# Design review: a minibinder against a DUF4325 domain-containing protein

The target was a DUF4325 domain-containing protein from Burkholderiales, and the sequence used may represent just one domain of it.

Target sequence: MVNIHIKDLVPSASSYADGEVIFKLISEKVAAGEDVVVSFKEIPATPSAFINSAFVRLLEVTSIQNIQQHLKIVDSTKFINDLIKSRLLFASTRH

The starting design was a 93-residue minibinder: SSLAEEVRERVERIKELAEKLEGEELKRKLREIKREFEAAREKHPKHSAAFLQLIVGIDDLIKAVDGDPEERENAENSLEKAGEYLVEFLESD

A model of the two together, with the target as the first chain:
């Protein structure tokens, strides 16, 4: 199990480039079926660009089923949770 | 109640502006509305996080105005949801 605290790595979590930092840390682990926990502690808001590059982009390297099984988002607002889930689901159904 | 209605009106105005304007004129109008929400956020510390999410959503749309259509659509949808979230929070007080 790998624990990632976003605030320690990209304090603002505000851009596509910020999300790429997170993506690089988690993508191979999630694709290999390792459990990864990503914490939004101390991050009260984030734009869609961050979510797209950090999490939606995982669909380039693995399945939605594998992401749902092995990626866990914690300490996030209900809005952030709902946005991540909806964007992943929408993106997965376009293929 | 009154604050929730002001938020609804501003979010609806953003949708109308995005349909009628483009480029720098649209960005300028969006920045004006962003500043109004920044001022409102300072006046309402209890709801600061929900206001911030809407403000970040507006900024996301500003950056996406001249982006590809999917990026802009994502920003517009996220902004609308952030407005609904803030309104829901305000009405639950």
């Amino acid at each position: 199990m790998v624990n990632i605290h976003i605030k320690d790595l990209v304090p603002s979590a505000s851009s596509y480039a910020d999300g790429e930092v997170i993506f690089k840390l988690i993508s191979e682990k999630v694709a290999a079926g390792e459990d990864v926990v990503v914490s939004f502690k101390e991050i009260p808001a984030t734009p869609s660009a961050f979510i797209n590059s950090a999490f939606v982009r995982l669909l380039e390297v693995t399945s939605i089923q594998n992401i749902q099984q092995h990626l866990k988002i914690v300490d996030s607002t209900k809005f952030i949770n709902d946005l991540i889930k909806s964007r992943l689901l929408f993106a997965s159904t376009r293929h | 109640s009154s604050l929730a209605e002001e938020v609804r009106e501003r979010v609806e105005r953003i949708k109308e502006l995005a349909e009628k304007l483009e480029g720098e004129e649209l960005k300028r109008k969006l920045r004006e509305i962003k500043r109004e929400f920044e001022a409102a956020r300072e006046k309402h510390p209890k709801h600061s996080a929900a206001f911030l999410q809407l403000i970040v959503g507006i900024d996301d749309l500003i950056k996406a105005v001249d982006g590809d259509p999917e990026e802009r659509e994502n920003a517009e949808n996220s902004l609308e949801k952030a407005g609904e979230y803030l309104v829901e929070f305000l009405e639950s007080d």

The site on the target comprised a loop from Pro44 to Pro47, the helix beginning at Ser48, and a helical stretch carrying Phe79 and Arg87. Leu52, Gln53, Val56 and Asp60, on the binder's third helix, lay along the loop and Ser48. On its fourth helix, Lys81, Ala82 and Tyr85 gathered around the target's Phe79, while Asn74 met the target's Arg87.

All structures and outcomes here came from a prediction model, and none was measured in a lab. Each round mutated the best binder so far, called the parent, and was judged against it.

## 1. Aspartate 60 to glutamate

For the binder carrying aspartate 60 to glutamate, association with the target was predicted to be favored over the parent's. Asp60 had rested against the target's Pro47 and hydrogen-bonded to the backbone and side chain of Ser48. Glu60 kept those contacts, packed against Ser48 and also reached the backbone of Ala49.

The first turn of a helix exposes backbone NH groups that suit a carboxylate, and the extra methylene probably brought the acid into better reach of them. This variant became the parent.

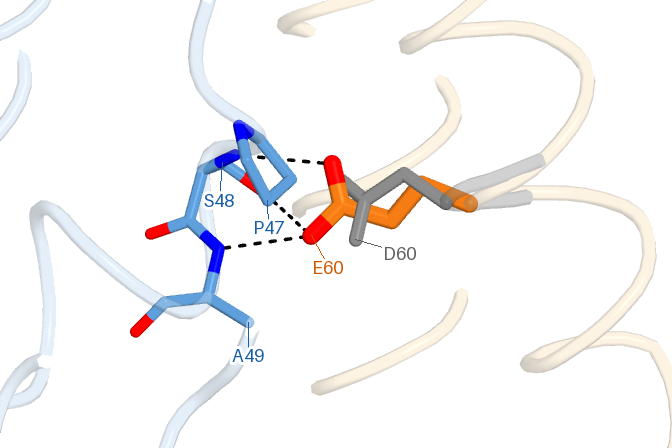
Aspartate 60 to glutamate, with the old side chain in gray, the new one in orange and the target's Pro47, Ser48 and Ala49 in blue. Dashes in these pictures mark polar contacts in a single prediction; the text goes by what most predictions agree on, which may be fewer bonds.

## 2. Lysine 81 to phenylalanine

The affinity of the lysine 81 to phenylalanine variant was estimated to be far lower than the parent's. Lys81, on the fourth helix, had lain against the target's Phe79, and with phenylalanine the model could not place the binder reliably. Pairing aromatic rings can be favorable, but a rigid ring may not have fitted where lysine's flexible chain did. Lys81 stayed.

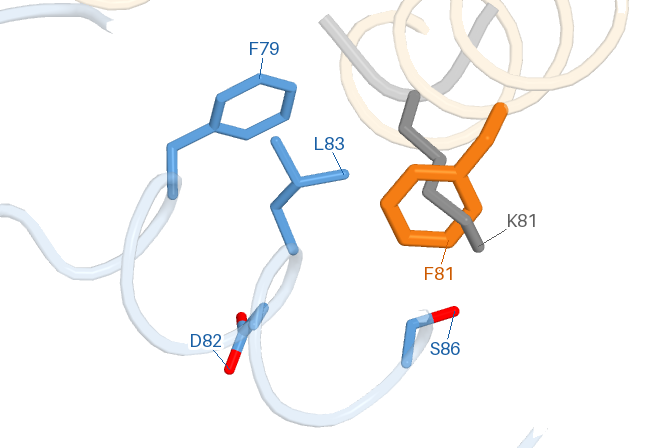
Lysine 81 to phenylalanine, shown with the target's Phe79, Asp82, Leu83 and Ser86.

## 3. Tyrosine 85 to phenylalanine

In the model, tyrosine 85 to phenylalanine rendered the binder much less sticky toward the target. Tyr85 had packed against the target's Phe79 from one helical turn beyond binder Lys81, and the variant had no dependable docked arrangement. Only the hydroxyl had been removed, which suggested that it mattered, although the parent's ring contact did not explain why. The tyrosine was kept.

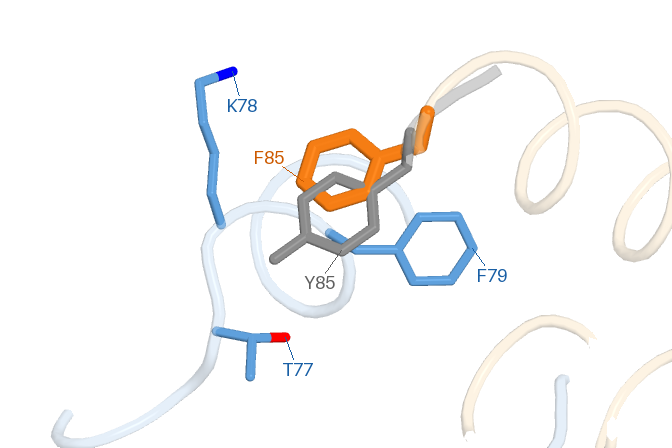
Tyrosine 85 to phenylalanine, shown with the target's Thr77, Lys78 and Phe79.

## 4. Asparagine 77 to aspartate

From what the model said, asparagine 77 to aspartate likely enhanced binding by a wide margin. Asn77, on the fourth helix, had only grazed the target's Arg87, whereas Asp77 formed a salt bridge with it. Binder Asn74 gave up its side-chain hydrogen bond to that arginine but kept the one from its backbone.

Aspartate adds a negative charge with almost no change in shape, so the gain plausibly came from pairing charges. The mutation joined Glu60 in the new parent.

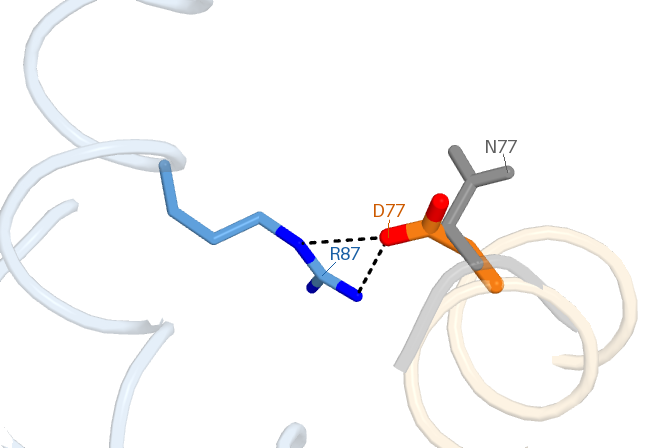
Asparagine 77 to aspartate, shown with the target's Arg87.

## 5. Alanine 75 to valine

With alanine 75 to valine, the binder was expected to bind much less avidly. Either residue made only glancing contact with the target's Ser48, and the differences appeared elsewhere. Binder Asp77 lost its salt bridge to Arg87, Val56 came off the target's Thr46, and Lys81 came off Phe79. A new salt bridge between binder Glu70 and target Arg94 did not compensate.

Valine is bulkier than alanine and less suited to a helix, so it may have shifted how the fourth helix sat. It was not adopted.

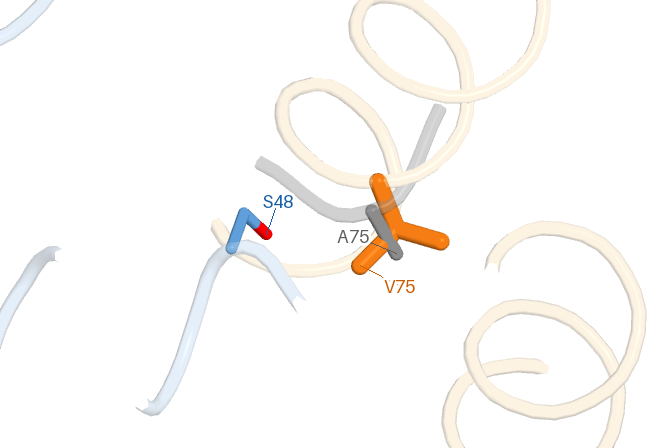
Alanine 75 to valine, shown with the target's Ser48.

## 6. Glutamate 60 to aspartate and serine 78 to glycine

For the binder carrying glutamate 60 to aspartate and serine 78 to glycine, predicted association was strongly disfavored relative to the parent. Asp60 held on to the target's Pro47 and the Ser48 backbone, but lost Ala49 and its other contacts with Ser48. Binder Ser78 had brushed the target's Ser48, Phe79, Leu83 and Arg87, while Gly78 brushed only Ser48 and Phe79. The backbone of binder Asn74 picked up a hydrogen bond to Ser48.

The shorter acid had already fared less well in round 1, and glycine tends to loosen helices, but their shares of the loss could not be separated. Neither was retained.

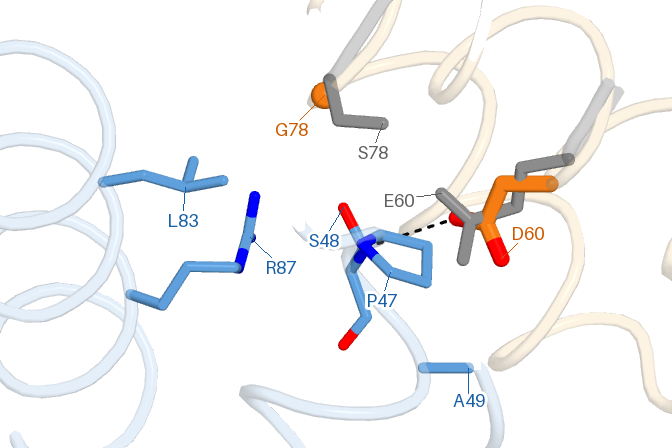
Glutamate 60 to aspartate and serine 78 to glycine, shown with the target's Pro47, Ser48, Ala49, Leu83 and Arg87.

## 7. Asparagine 74 to isoleucine

The estimated affinity of the asparagine 74 to isoleucine variant fell well below the parent's. The backbone hydrogen bond from binder position 74 to the target's Arg87 gave way to simple packing, and binder Val56 lost touch with the target's Thr46. A branched, nonpolar side chain may have upset the geometry around the arginine. The parent was unchanged.

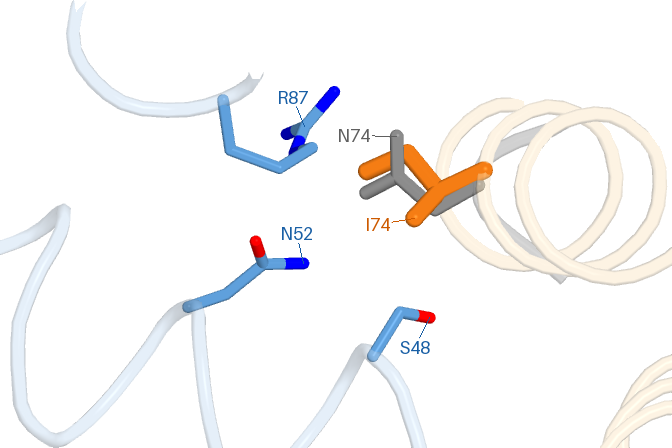
Asparagine 74 to isoleucine, shown with the target's Ser48, Asn52 and Arg87.

## 8. Valine 56 to tyrosine

Valine 56 to tyrosine made the modelled binder less sticky toward the target. Val56, on the third helix, had sat against the target's Thr46 and Pro47, and the tyrosine covered Ala45 as well. Elsewhere, binder Ala49 met target Pro44, binder Glu70 met target Phe90, and binder Ser78 hydrogen-bonded to Arg87.

However, the binder's Leu52 left Pro44, its Lys81 left Phe79, and its Asp77 lost the salt bridge. The large ring seemed to have repositioned the binder, trading established contacts for less useful ones. Valine remained.

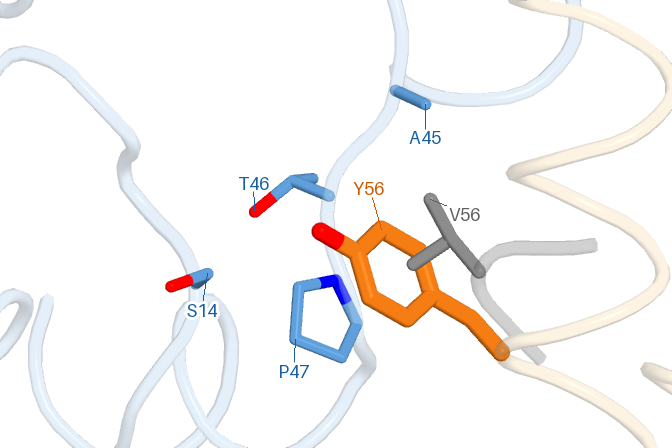
Valine 56 to tyrosine, shown with the target's Ser14, Ala45, Thr46 and Pro47.

## 9. Glutamine 53 to threonine and valine 56 to proline

According to the model, glutamine 53 to threonine together with valine 56 to proline likely diminished binding severely. Gln53 had spanned the site, touching the target's Ala45 and Phe79 and hydrogen-bonding to the Thr46 backbone, with binder Val56 a turn away. The variant yielded no trustworthy complex.

Threonine lacks glutamine's reach, and proline disrupts the backbone hydrogen bonding of a helix. Either could have been responsible, and both were discarded.

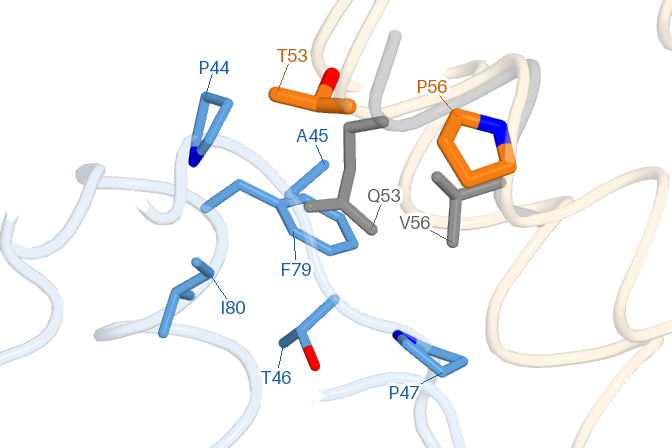
Glutamine 53 to threonine and valine 56 to proline, laid onto the parent's pose, with the target's Pro44, Ala45, Thr46, Pro47, Phe79 and Ile80.

## 10. Isoleucine 55 to methionine and glutamate 60 to aspartate

With isoleucine 55 to methionine and glutamate 60 to aspartate, the binder was predicted to hold the target far less avidly. Ile55, on the third helix, had made no consistent target contact, while Glu60 had engaged the target's Pro47, Ser48 and Ala49. The variant's placement was uncertain.

The starting design had docked with Asp60, so the shorter acid may not have been the whole cause. Methionine could have disturbed the binder's own packing, but it was not tested alone. The pair was dropped.

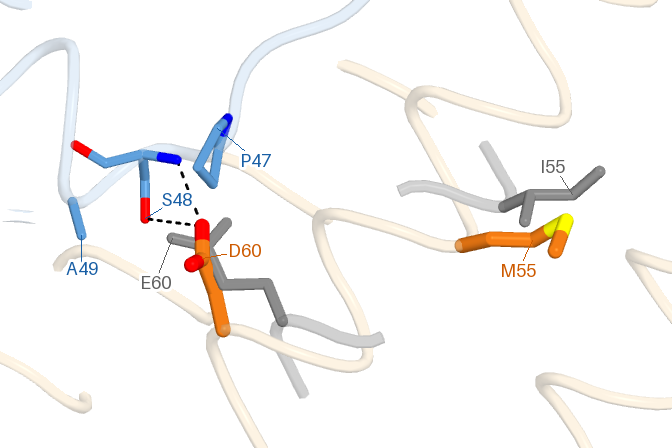
Isoleucine 55 to methionine and glutamate 60 to aspartate, shown with the target's Pro47, Ser48 and Ala49.

## 11. Glutamate 60 to threonine

For the binder carrying glutamate 60 to threonine, computed association was much less favorable than for the parent. No credible pose emerged to replace the one in which Glu60 bonded to the target's Ser48 and Ala49. Threonine is short and neutral, and probably offered neither the reach nor the charge suited to that helix end. Glu60 was kept.

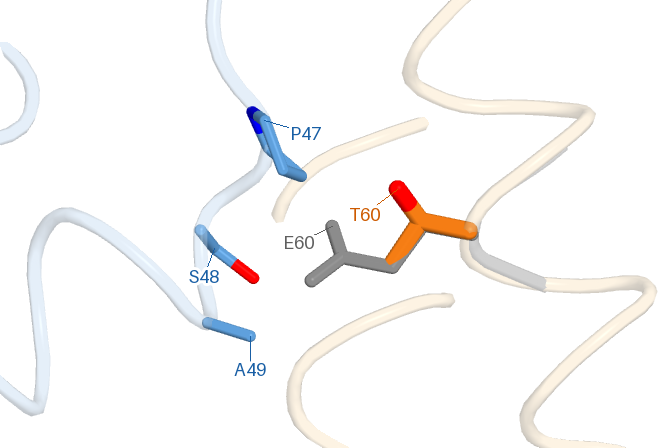
Glutamate 60 to threonine, laid onto the parent's pose, with the target's Pro47, Ser48 and Ala49.

## 12. Glutamate 60 to glutamine

The glutamate 60 to glutamine variant's affinity was estimated to be much lower than the parent's. The model again failed to settle on a complex, although glutamine closely matches glutamate in length and shape. An amide is neutral and replaces an acceptor oxygen with a donor, which pointed to the carboxylate itself as the group that suited the target's Ser48 and Ala49. The parent stood.

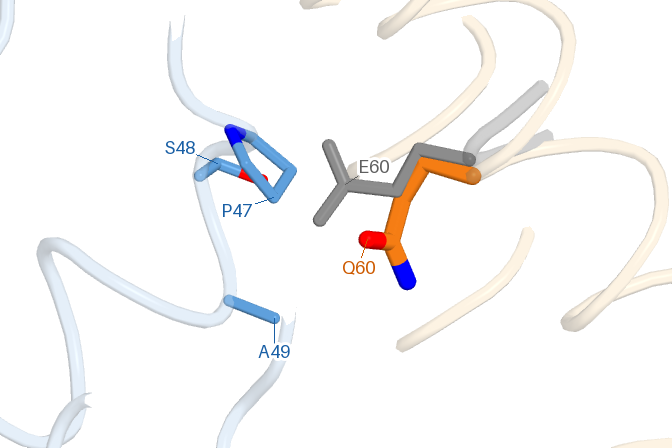
Glutamate 60 to glutamine, shown with the target's Pro47, Ser48 and Ala49.

## 13. Glutamate 60 to arginine

In the prediction, glutamate 60 to arginine left the binder far less sticky toward the target. With no reliable docking, its contacts could not be assessed. Arginine brings positive charge and hydrogen-bond donors to a helix end that already presents donors, a likely mismatch consistent with the other substitutions here. Glu60 remained.

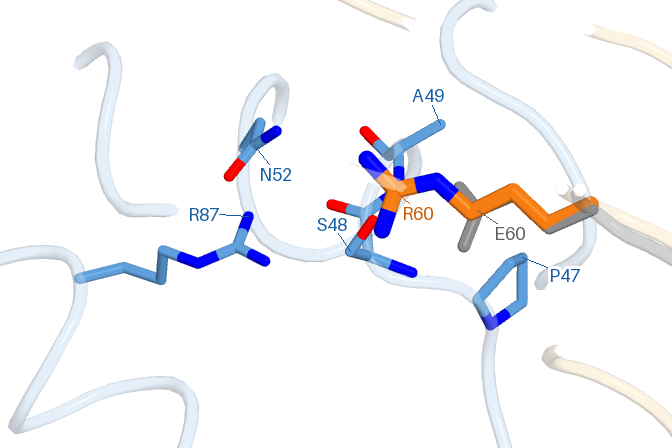
Glutamate 60 to arginine, laid onto the parent's pose, with the target's Pro47, Ser48, Ala49, Asn52 and Arg87.

## 14. Glutamate 71 to tyrosine and phenylalanine 89 to alanine

By the model's account, glutamate 71 to tyrosine with phenylalanine 89 to alanine likely enhanced binding. Neither original residue, both on the fourth helix, had been in sustained contact with the target. Tyr71 lightly touched the target's Ala49, Ala89 stayed clear, and binder Tyr85 gained packing against the target's Lys78.

The helix may have settled a little differently, but these modest changes did not clearly explain the gain, and neither mutation could be credited alone. Both passed into the new parent.

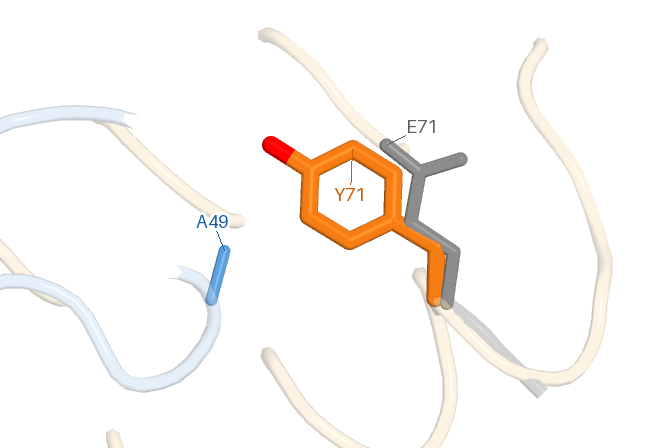
Glutamate 71 to tyrosine, shown with the target's Ala49.

## 15. Tyrosine 85 to glutamine

With tyrosine 85 to glutamine, the binder was expected to bind far less avidly. In this parent, Tyr85 packed against the target's Lys78, Phe79 and Asp82 and hydrogen-bonded to Asp82. Gln85 preserved the Phe79 and Asp82 contacts, including the hydrogen bond, but lost Lys78. Binder Lys81 also left Phe79, while Asn74 regained a side-chain hydrogen bond to the target's Arg87.

Taken with round 3, this suggested that the position needed both an aromatic ring and a polar tip. Tyr85 was retained.

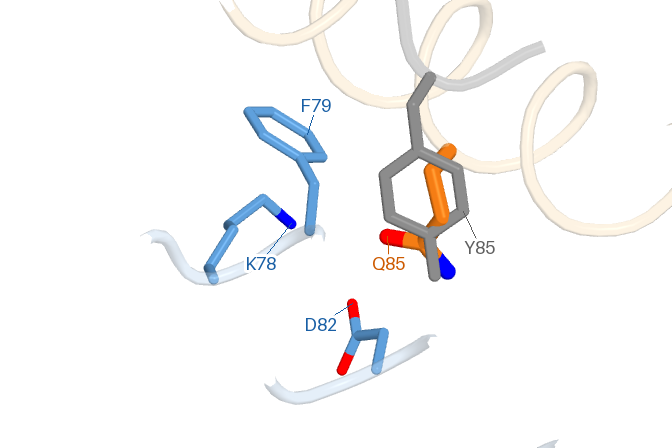
Tyrosine 85 to glutamine, shown with the target's Lys78, Phe79 and Asp82.

## 16. Asparagine 74 to phenylalanine

For the binder carrying asparagine 74 to phenylalanine, association was predicted to be disfavored relative to the parent. Phe74 kept the backbone hydrogen bond to the target's Arg87 and added packing against it, but binder Tyr85 lost contact with the target's Lys78.

The surviving bond may explain why the drop was milder than with isoleucine, though the parents differed. Both results suggested that nonpolar bulk here unsettled contacts farther away. Asn74 stayed.

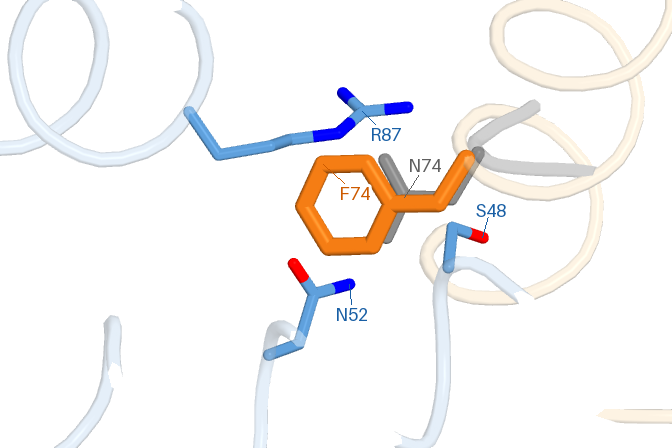
Asparagine 74 to phenylalanine, shown with the target's Ser48, Asn52 and Arg87.

## The final design

The best design overall came from round 14: SSLAEEVRERVERIKELAEKLEGEELKRKLREIKREFEAAREKHPKHSAAFLQLIVGIDELIKAVDGDPEYRENAEDSLEKAGEYLVEALESD

It carried aspartate 60 to glutamate, glutamate 71 to tyrosine, asparagine 77 to aspartate and phenylalanine 89 to alanine. Its predicted binding was far better than the starting design's, and its interface was modelled with confidence.

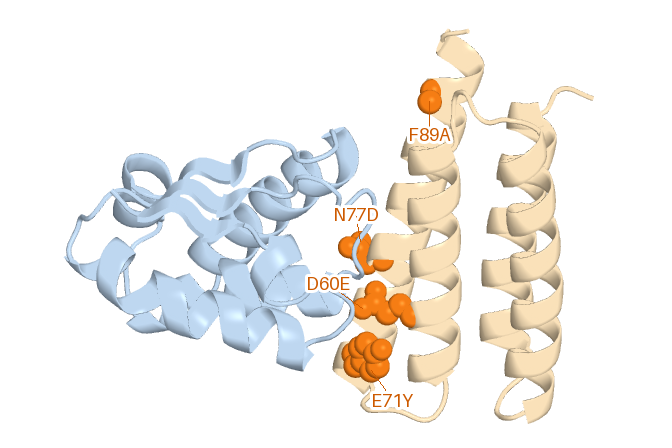
The whole final complex, with the target in pale blue, the binder in pale orange and side chains that differ from the start as orange spheres.

## What this target wants from a binder

The predictions favored well-placed acids. Glutamate at binder position 60 suited the helix start at the target's Ser48 and Ala49, where shorter, neutral and positive side chains all fared worse. Aspartate at position 77, paired with the target's Arg87, gave the largest predicted gain, and nearby position 74 did best as a small, polar asparagine.

Along the target's Pro44 to Pro47 loop, the favored binder used Leu52 and a compact Val56 for packing, with Gln53 reaching the Thr46 backbone. Around the target's Phe79, it used a flexible Lys81, a small Ala82 and Tyr85, whose ring and hydroxyl both appeared to matter. Binder Tyr71 and Ala89 were supported only as a pair.

The predictions argued against added nonpolar or aromatic bulk at binder positions 56, 74, 75 and 81, and, less conclusively, against proline or glycine in the contacting helices. New contacts did not improve predicted binding when they came at the expense of the Arg87 salt bridge or the packing around Lys78 and Phe79 on the target.